The starting design was a 122-residue nanobody, set against a helical face of an acyl carrier protein from Nocardia.

Target sequence: MLDHLDNELDRAELRAFVADELEFSADEITDTAEFAADLGVDSLSAMELIVVLQKKYRVKLREDELPEVLSLGVLYDLIADKLRAAVR

Starting nanobody: QVQLVESGGGVVQAGGSLRLSCAASGSLSGIVIMAWYRQAPGNVRRLVAAINLNTGRTNYEDSVRGRFTISRDNAENTVSLQMNSLKPEDTAIYYCNVKQFLSGSGRLSSSWGQGTQVTVSS

Predicted complex (target, then binder):
């Protein structure tokens, strides 16, 4: 089931989009780099990123679903889970 | 095409309070975030506070946390900034900002007000 669906999230595409939105290179946006602590992303930039990701992927990322620490890996897992839930 | 009108700036003694207001009009569709920035002489414009209009979530710069409160009035597309316990270092031009999805865009676009001066004297 999971392997046969065209809605699988492309990690490289997400990395490129996030890097462009935050004005970093894709090399700087590693899976584990923390947006705030490691990259200096301020809270407004993080809020804006969530808003644009919700629009891009047509998912809702509620405040109580967002961990305190954001990284590319965290975002990938959250969005991938939402996309899998929507396939039904 | 959104128009932003700030009001409420002025001169106040240290320890005093001011309330800024920002009213948005014109092309309001797609507005998702409203914010206040400030710019002191010789410095870059910096975020003060922001609010997500869909969720009500707020963000504040550390230097103003506990002293400033951003709030919204959904019926009027108006955002206010209550500024308490003002200090001379809060002296700046305060700008209202909106983030908005324009038609056909997946990215946020910024629009700015003209700014309102806040001066805090010792």
């Amino acid at each position: 089931m999971l392997d046969h669906l065209d809605n699988e999230l492309d990690r490289a595409e997400l990395r490129a989009f996030v890097a462009d939105e935050l004005e970093f290179s894709a090399d700087e946006i590693t899976d584990t780099a923390e947006f705030a602590a490691d990259l200096g992303v301020d809270s407004l930039s993080a809020m804006e990123l969530i808003v644009v990701l919700q629009k891009k992927y047509r998912v809702k990322l509620r405040e109580d679903e967002l961990p305190e620490v954001l990284s590319l890996g965290v975002l990938y897992d959250l969005i991938a889970d939402k996309l899998r839930a929507a396939v039904r | 095409q959104v128009q932003l009108v700030e009001s409420g700036g002025g001169v106040v003694q240290a320890g005093g309070s001011l309330r800024l207001s920002c009213a948005a009009s014109g092309s309001l569709s797609g507005i998702v975030i409203m914010a206040w920035y400030r710019q002191a002489p010789g410095n870059v414009r910096r975020l003060v506070a922001a609010i997500n209009l869909n969720t009500g979530r707020t963000n504040y710069e550390d230097s103003v946390r506990g002293r400033f409160t951003i709030s919204r009035d959904n019926a009027e597309n108006t955002v206010s900034l209550q500024m308490n316990s003002l200090k001379p270092e809060d002296t700046a031009i305060y700008y209202c900002n909106v983030k908005q999805f324009l038609s056909g865009s997946g990215r946020l676009s910024s629009s700015w007000g003209q700014g309102t001066q806040v001066t805090v004297s010792s």

Residues are numbered sequentially along each chain, not by an antibody scheme. All structures and effects on binding were computed, not measured.

The binder's CDR3 covered the target's Val51 and Val52 with Phe101 and Leu108, while its Lys99 formed a salt bridge with target Glu48 and its Arg107 with target Asp20 and Glu21. From CDR1, Val32 met target Val51, and Ile33 met target Met47 and Glu48. CDR2 reached the target's Ser43, Met47 and Glu63, and framework residues Tyr37 and Leu47 rested on target Leu44. Each design below altered the template, meaning the best binder up to that point.

The binder bearing p.Thr55Ser and p.Leu108Pro was predicted to stick to the target far worse than the template. Binder Thr55 had made no stable contact, whereas Leu108 had lain against target Glu48, Val51 and Val52. The variant could not be placed reliably. Proline shortens the hydrophobic reach and constrains the backbone, making it the likelier cause, though the pair was not separated.

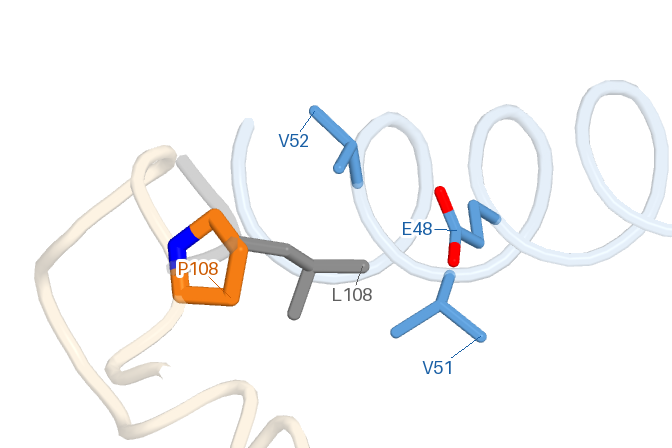
The p.Leu108Pro site, with the old side chain in gray, the new one in orange, and target Glu48, Val51 and Val52 in blue. Each close-up shows one of several predicted models, with close polar atoms joined by dashes; some don't hold up in repeat predictions, and the text doesn't count them.

With p.Ile33Thr and p.Phe101Ile, engagement with the target likely faded sharply. Binder Ile33 had covered target Met47 and Glu48, and Phe101 had spanned target Val51, Val52 and Lys55. No dependable pose emerged. Both replacements were smaller, and threonine is also more polar, so the pair may have thinned the nonpolar contact in two places.

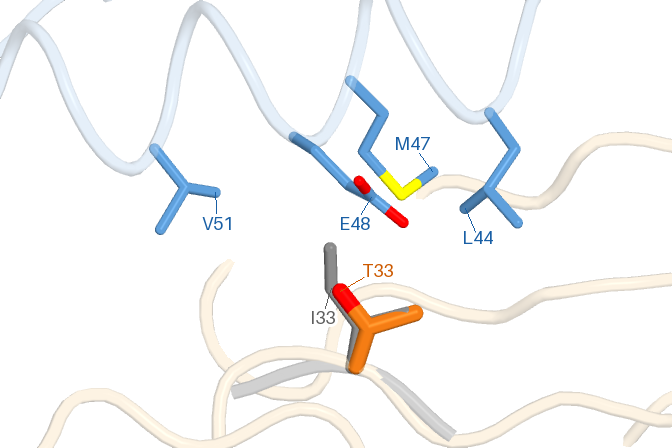
The p.Ile33Thr variant laid onto the template's pose, beside target Leu44, Met47, Glu48 and Val51.

The predicted outcome for p.Asn52Trp with p.Lys99Tyr was a large loss against the template. Binder Asn52 had touched target Met47, and Lys99 had paired with target Glu48. The variant's position was uncertain. Tyrosine cannot supply the charge for that salt bridge, and tryptophan may have been too bulky beside the methionine.

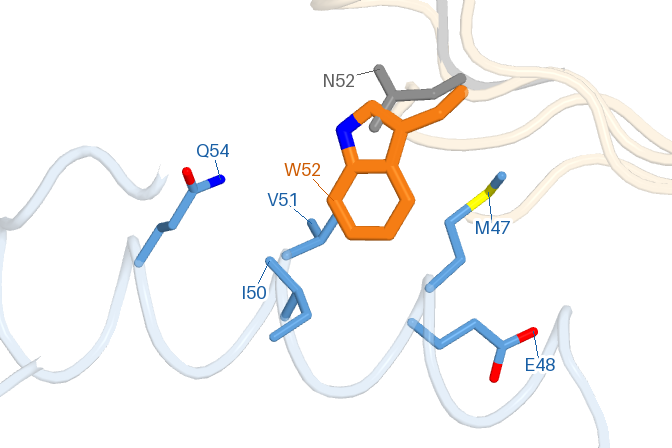
The p.Asn52Trp variant superimposed on the template's pose, near target Met47, Glu48, Ile50, Val51 and Gln54.

With p.Lys99Asn and p.Phe101Leu, modelled binding went far down. No trustworthy arrangement was found, so only the old contacts could guide interpretation. Asparagine is too short and lacks the charge to imitate the binder's lysine at target Glu48, and leucine offers less surface than phenylalanine to the target's valines. Either could have contributed.

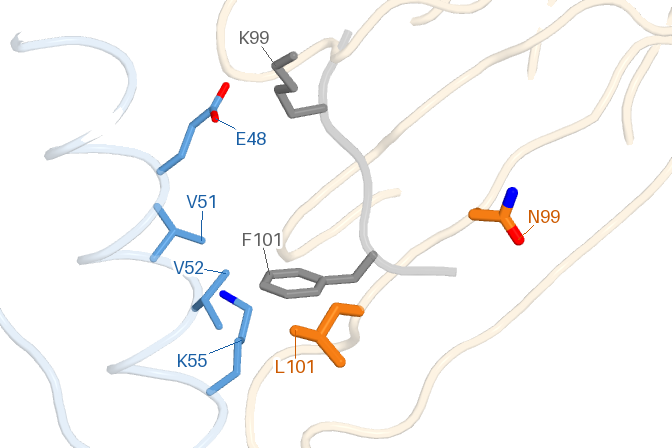
The p.Phe101Leu and p.Lys99Asn sites, with target Glu48, Val51, Val52 and Lys55.

Applied together, p.Gly106Phe and p.Leu108Pro yielded a much looser predicted binder. Binder Gly106 had only grazed target Val52 and Lys55, next to the patch covered by Leu108. The variant had no settled pose. Replacing a flexible glycine and introducing proline two residues away could have reshaped CDR3, besides removing the leucine's contacts.

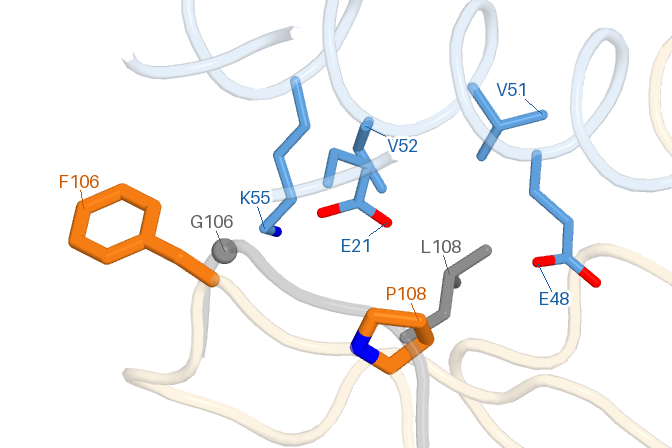
The p.Gly106Phe and p.Leu108Pro variant laid onto the template's pose, with target Glu21, Glu48, Val51, Val52 and Lys55.

The prediction placed p.Asn52Ile with p.Leu108Phe far below the template. Both substitutions put hydrophobic groups where they might seem welcome, by target Met47 and the two target valines respectively, yet no reliable complex resulted. Shape may have mattered as much as hydrophobicity, since isoleucine branches close to the backbone and phenylalanine is broader and stiffer than leucine.

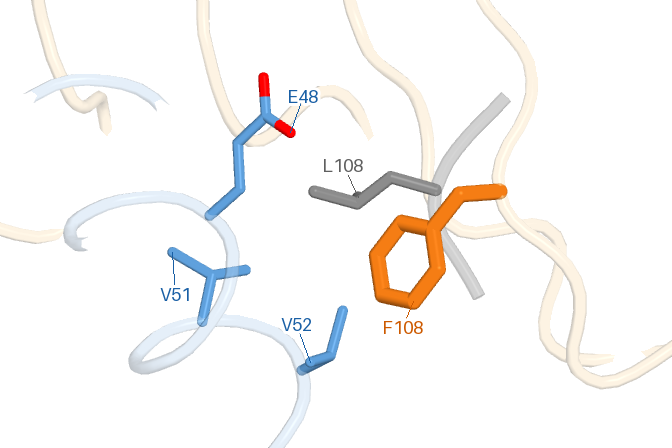
The p.Leu108Phe variant superimposed on the template's pose, facing target Glu48, Val51 and Val52.

The binder bearing p.Arg57Glu and p.Gly106Glu was expected to stick better than the template, and took its place. Where glycine had offered almost nothing, binder Glu106 lay against target Lys56 and formed a salt bridge. Binder Glu57 gained contact with target Met47, but exchanged the arginine's salt bridge to target Glu63 for a like-charge approach, and binder Asn52 lost its hold on Met47. The new bridge to Lys56 was a plausible source of the gain, although neither substitution was tested alone.

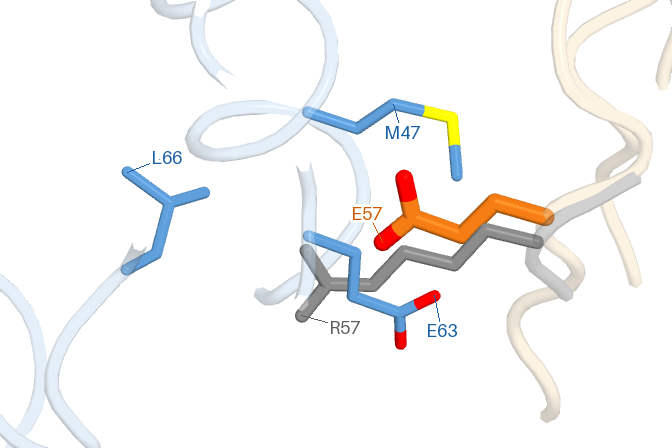
The p.Arg57Glu site, with target Met47, Glu63 and Leu66.

With p.Thr55Ser and p.Ser110Asp, engagement likely intensified, and both were carried into the new template. Neither binder position contacted the target consistently before or after. Binder Asn52 did regain target Met47, perhaps through a small loop adjustment, but direct contacts did not explain the improvement. Serine at binder position 55 was evidently acceptable here, which pointed further toward proline as the trouble in the first design.

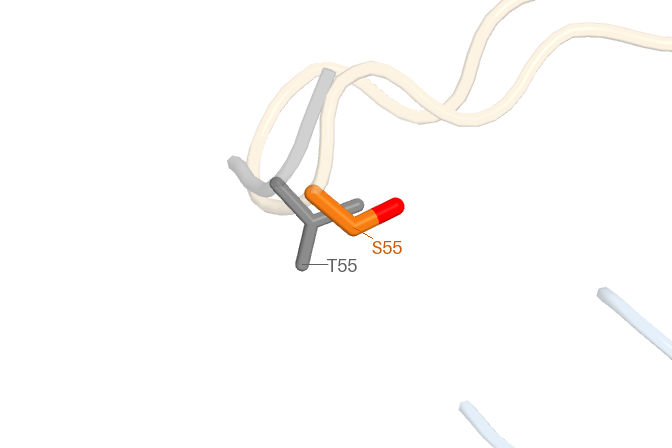
The p.Thr55Ser site, with no target residue close enough to be drawn.

For p.Ala50Met with p.Lys99His, the computed outcome was a large loss. Binder Ala50 had just brushed target Leu44, while Lys99 in this template lay against Leu44 as well as pairing with target Glu48. The variant could not be positioned with confidence. Histidine is shorter than lysine and mostly uncharged at neutral pH, and methionine may have crowded the space by Leu44.

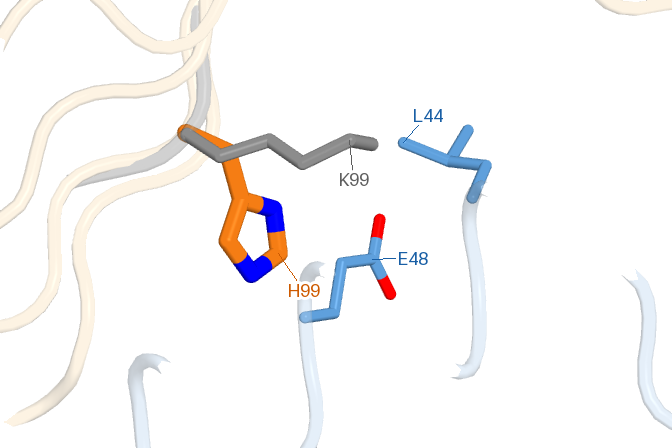
The p.Lys99His variant laid onto the template's pose, beside target Leu44 and Glu48.

With p.Phe101Leu and p.Leu108Ser, predicted binding dropped steeply. These two binder positions had jointly covered target Val51 and Val52, and no convincing pose remained. Shrinking one and making the other small and polar probably left too little nonpolar surface to bury the valines.

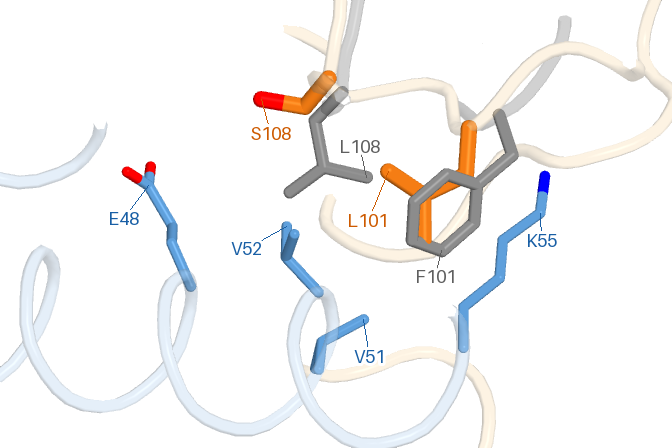
The p.Phe101Leu and p.Leu108Ser sites, with target Glu48, Val51, Val52 and Lys55.

Applied alone, p.Phe101Leu yielded a looser predicted binder than the template. Leucine still reached target Val51, Val52 and Lys55, and the backbone of binder Leu102 and Ser105 gained hydrogen bonds to that lysine. However, binder Leu108 lost contact with Val51. The aromatic ring thus seemed to support packing across the loop in a way the new hydrogen bonds could not replace. This loss was milder than the preceding one, implying that Ser108 had done additional harm there.

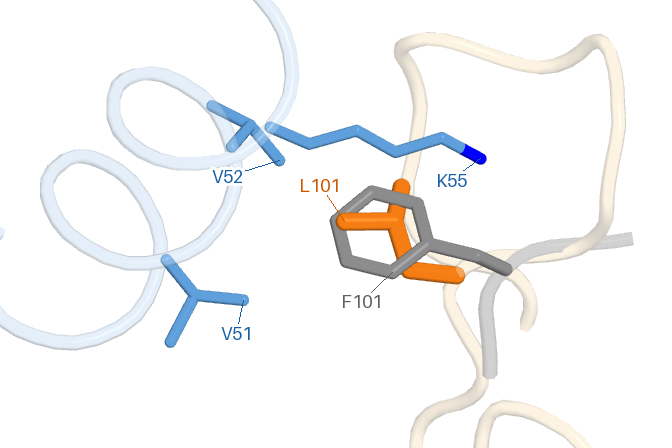
The p.Phe101Leu site, with target Val51, Val52 and Lys55.

Modelling put p.Glu57His with p.Lys99Tyr far below the template. Binder Glu57 had touched target Met47 and sat near target Glu63, and Lys99 had engaged target Leu44 and Glu48. The variant gave no credible pose. Histidine should have eased the repulsion with Glu63, but any such benefit was apparently outweighed, perhaps by loss of the lysine's salt bridge.

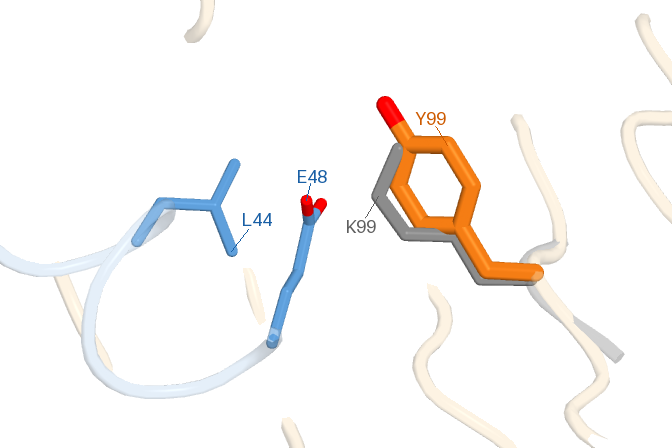
The p.Lys99Tyr variant superimposed on the template's pose, near target Leu44 and Glu48.

The binder bearing p.Ala50Tyr and p.Phe101Leu was predicted to stick far worse than the template. Binder Tyr50 reached target Ser43, Leu44 and Met47, much more than alanine had, and Leu101 reproduced the contact changes seen with it alone. But binder Ile33 shifted from target Met47 to Leu44, and binder Glu106 no longer packed against target Lys56. Since p.Phe101Leu alone had cost less, the tyrosine appeared to deepen the loss, possibly by displacing its neighbours.

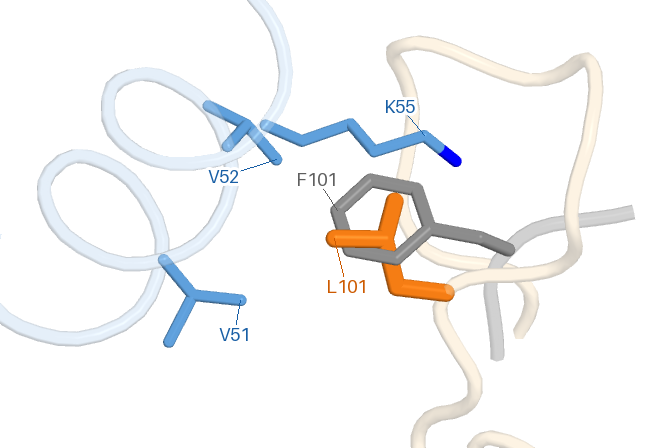
The p.Phe101Leu site in the design also carrying p.Ala50Tyr, with target Val51, Val52 and Lys55.

With p.Asn59Gly and p.Leu108Ile, engagement likely weakened greatly. Binder Asn59 had touched and hydrogen-bonded to target Ser43, and Leu108 had covered target Glu48 and the valines. The variant's placement was unresolved. Glycine removed a side chain altogether, while isoleucine moved the branch point of another, so either site could have lost its fit.

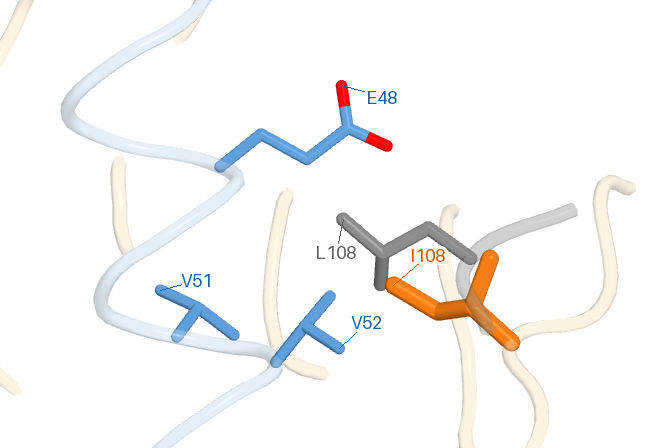
The p.Leu108Ile site, with target Glu48, Val51 and Val52.

The predicted outcome for p.Asn59Leu was a gain, and this design became the template. Binder Leu59 gave up the hydrogen bond to target Ser43, but kept touching that residue and extended onto target Leu44 and Met47. As the only substitution, it could take the credit. Covering those two hydrophobic side chains was apparently worth more than the polar bond.

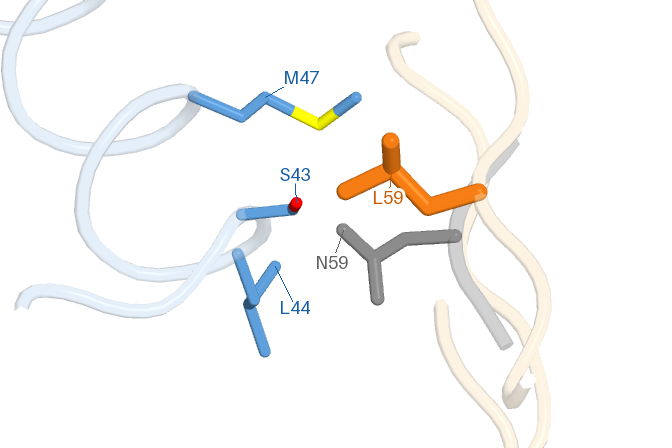
The p.Asn59Leu site, with target Ser43, Leu44 and Met47.

With p.Ile33Arg and p.Glu57Arg, computed binding fell a long way. Binder Ile33 had rested on target Met47 and Glu48, and Glu57 on target Met47 and Glu63. Arginines might have been expected to suit those glutamates, yet no firm pose was obtained. Arginine at position 57 had been accommodated in the starting design, so suspicion fell more on position 33, where a long charged group replaced compact nonpolar packing.

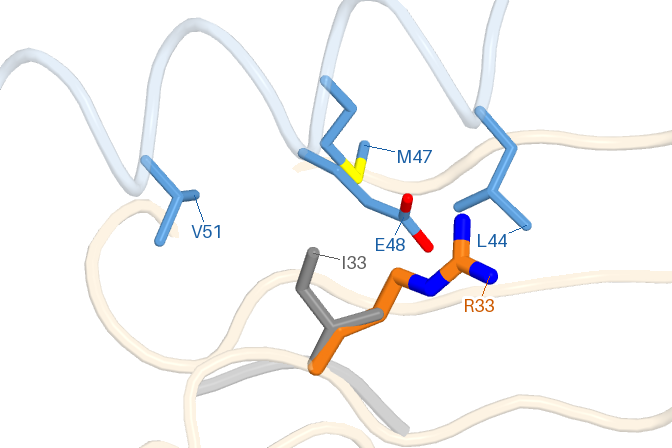
The p.Ile33Arg variant laid onto the template's pose, with target Leu44, Met47, Glu48 and Val51.

Applied together, p.Leu59Asn and p.Ser105Glu yielded a looser predicted binder than the template. Binder Asn59 recovered its hydrogen bond to target Ser43 but surrendered target Leu44 and Met47. Binder Glu105, like the serine before it, only skimmed target Lys55 and formed no salt bridge, while Glu106 lost its packing on target Lys56. The result agreed with the earlier preference for leucine at position 59, though Glu105 may also have contributed.

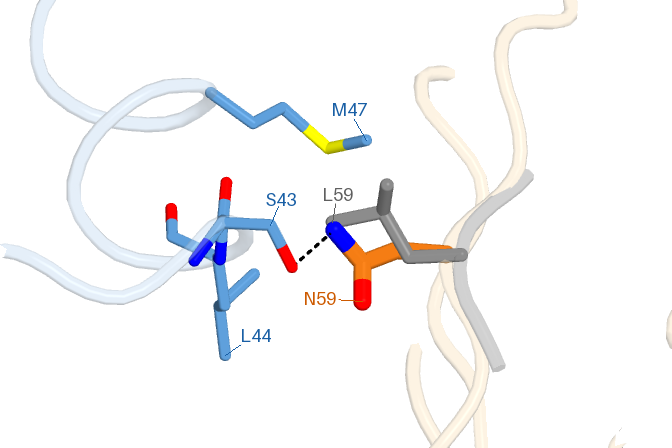
The p.Leu59Asn site, with target Ser43, Leu44 and Met47.

The best design overall carried p.Thr55Ser, p.Arg57Glu, p.Asn59Leu, p.Gly106Glu and p.Ser110Asp. It was predicted to bind far better than the starting nanobody, with a confidently modelled interface.

Final nanobody: QVQLVESGGGVVQAGGSLRLSCAASGSLSGIVIMAWYRQAPGNVRRLVAAINLNSGETLYEDSVRGRFTISRDNAENTVSLQMNSLKPEDTAIYYCNVKQFLSGSERLSDSWGQGTQVTVSS

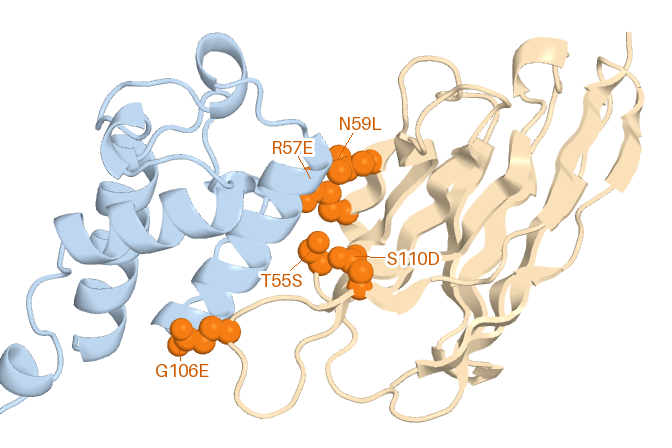
The whole final complex, with the target in pale blue, the binder in pale orange, and side chains that differ from the start as orange spheres.

The predictions favored a binder that covered two hydrophobic patches on this target. Target Leu44 and Met47 were best served by leucine at binder position 59, alongside the retained Ile33, Leu47 and Asn52. Target Val51 and Val52 suited aromatic Phe101 and aliphatic Leu108, with binder Val32 also reaching Val51. Around these patches, the favored design paired binder Lys99 with target Glu48, binder Glu106 with target Lys56, and binder Arg107 with target Asp20. It tolerated binder Glu57 near target Glu63 and binder Asp110 near target Glu48, although that did not make like-charge pairs desirable.

The predictions argued against shrinking binder Phe101 and against a bulky residue at position 50. Every design that replaced binder Ile33, Asn52, Lys99 or Leu108 also fared far worse, but each carried a second substitution, so those warnings were less specific. Overall, the modelling favored closely fitted nonpolar side chains bordered by salt bridges, and extra bulk or extra hydrogen bonds did not make up for disturbing that fit.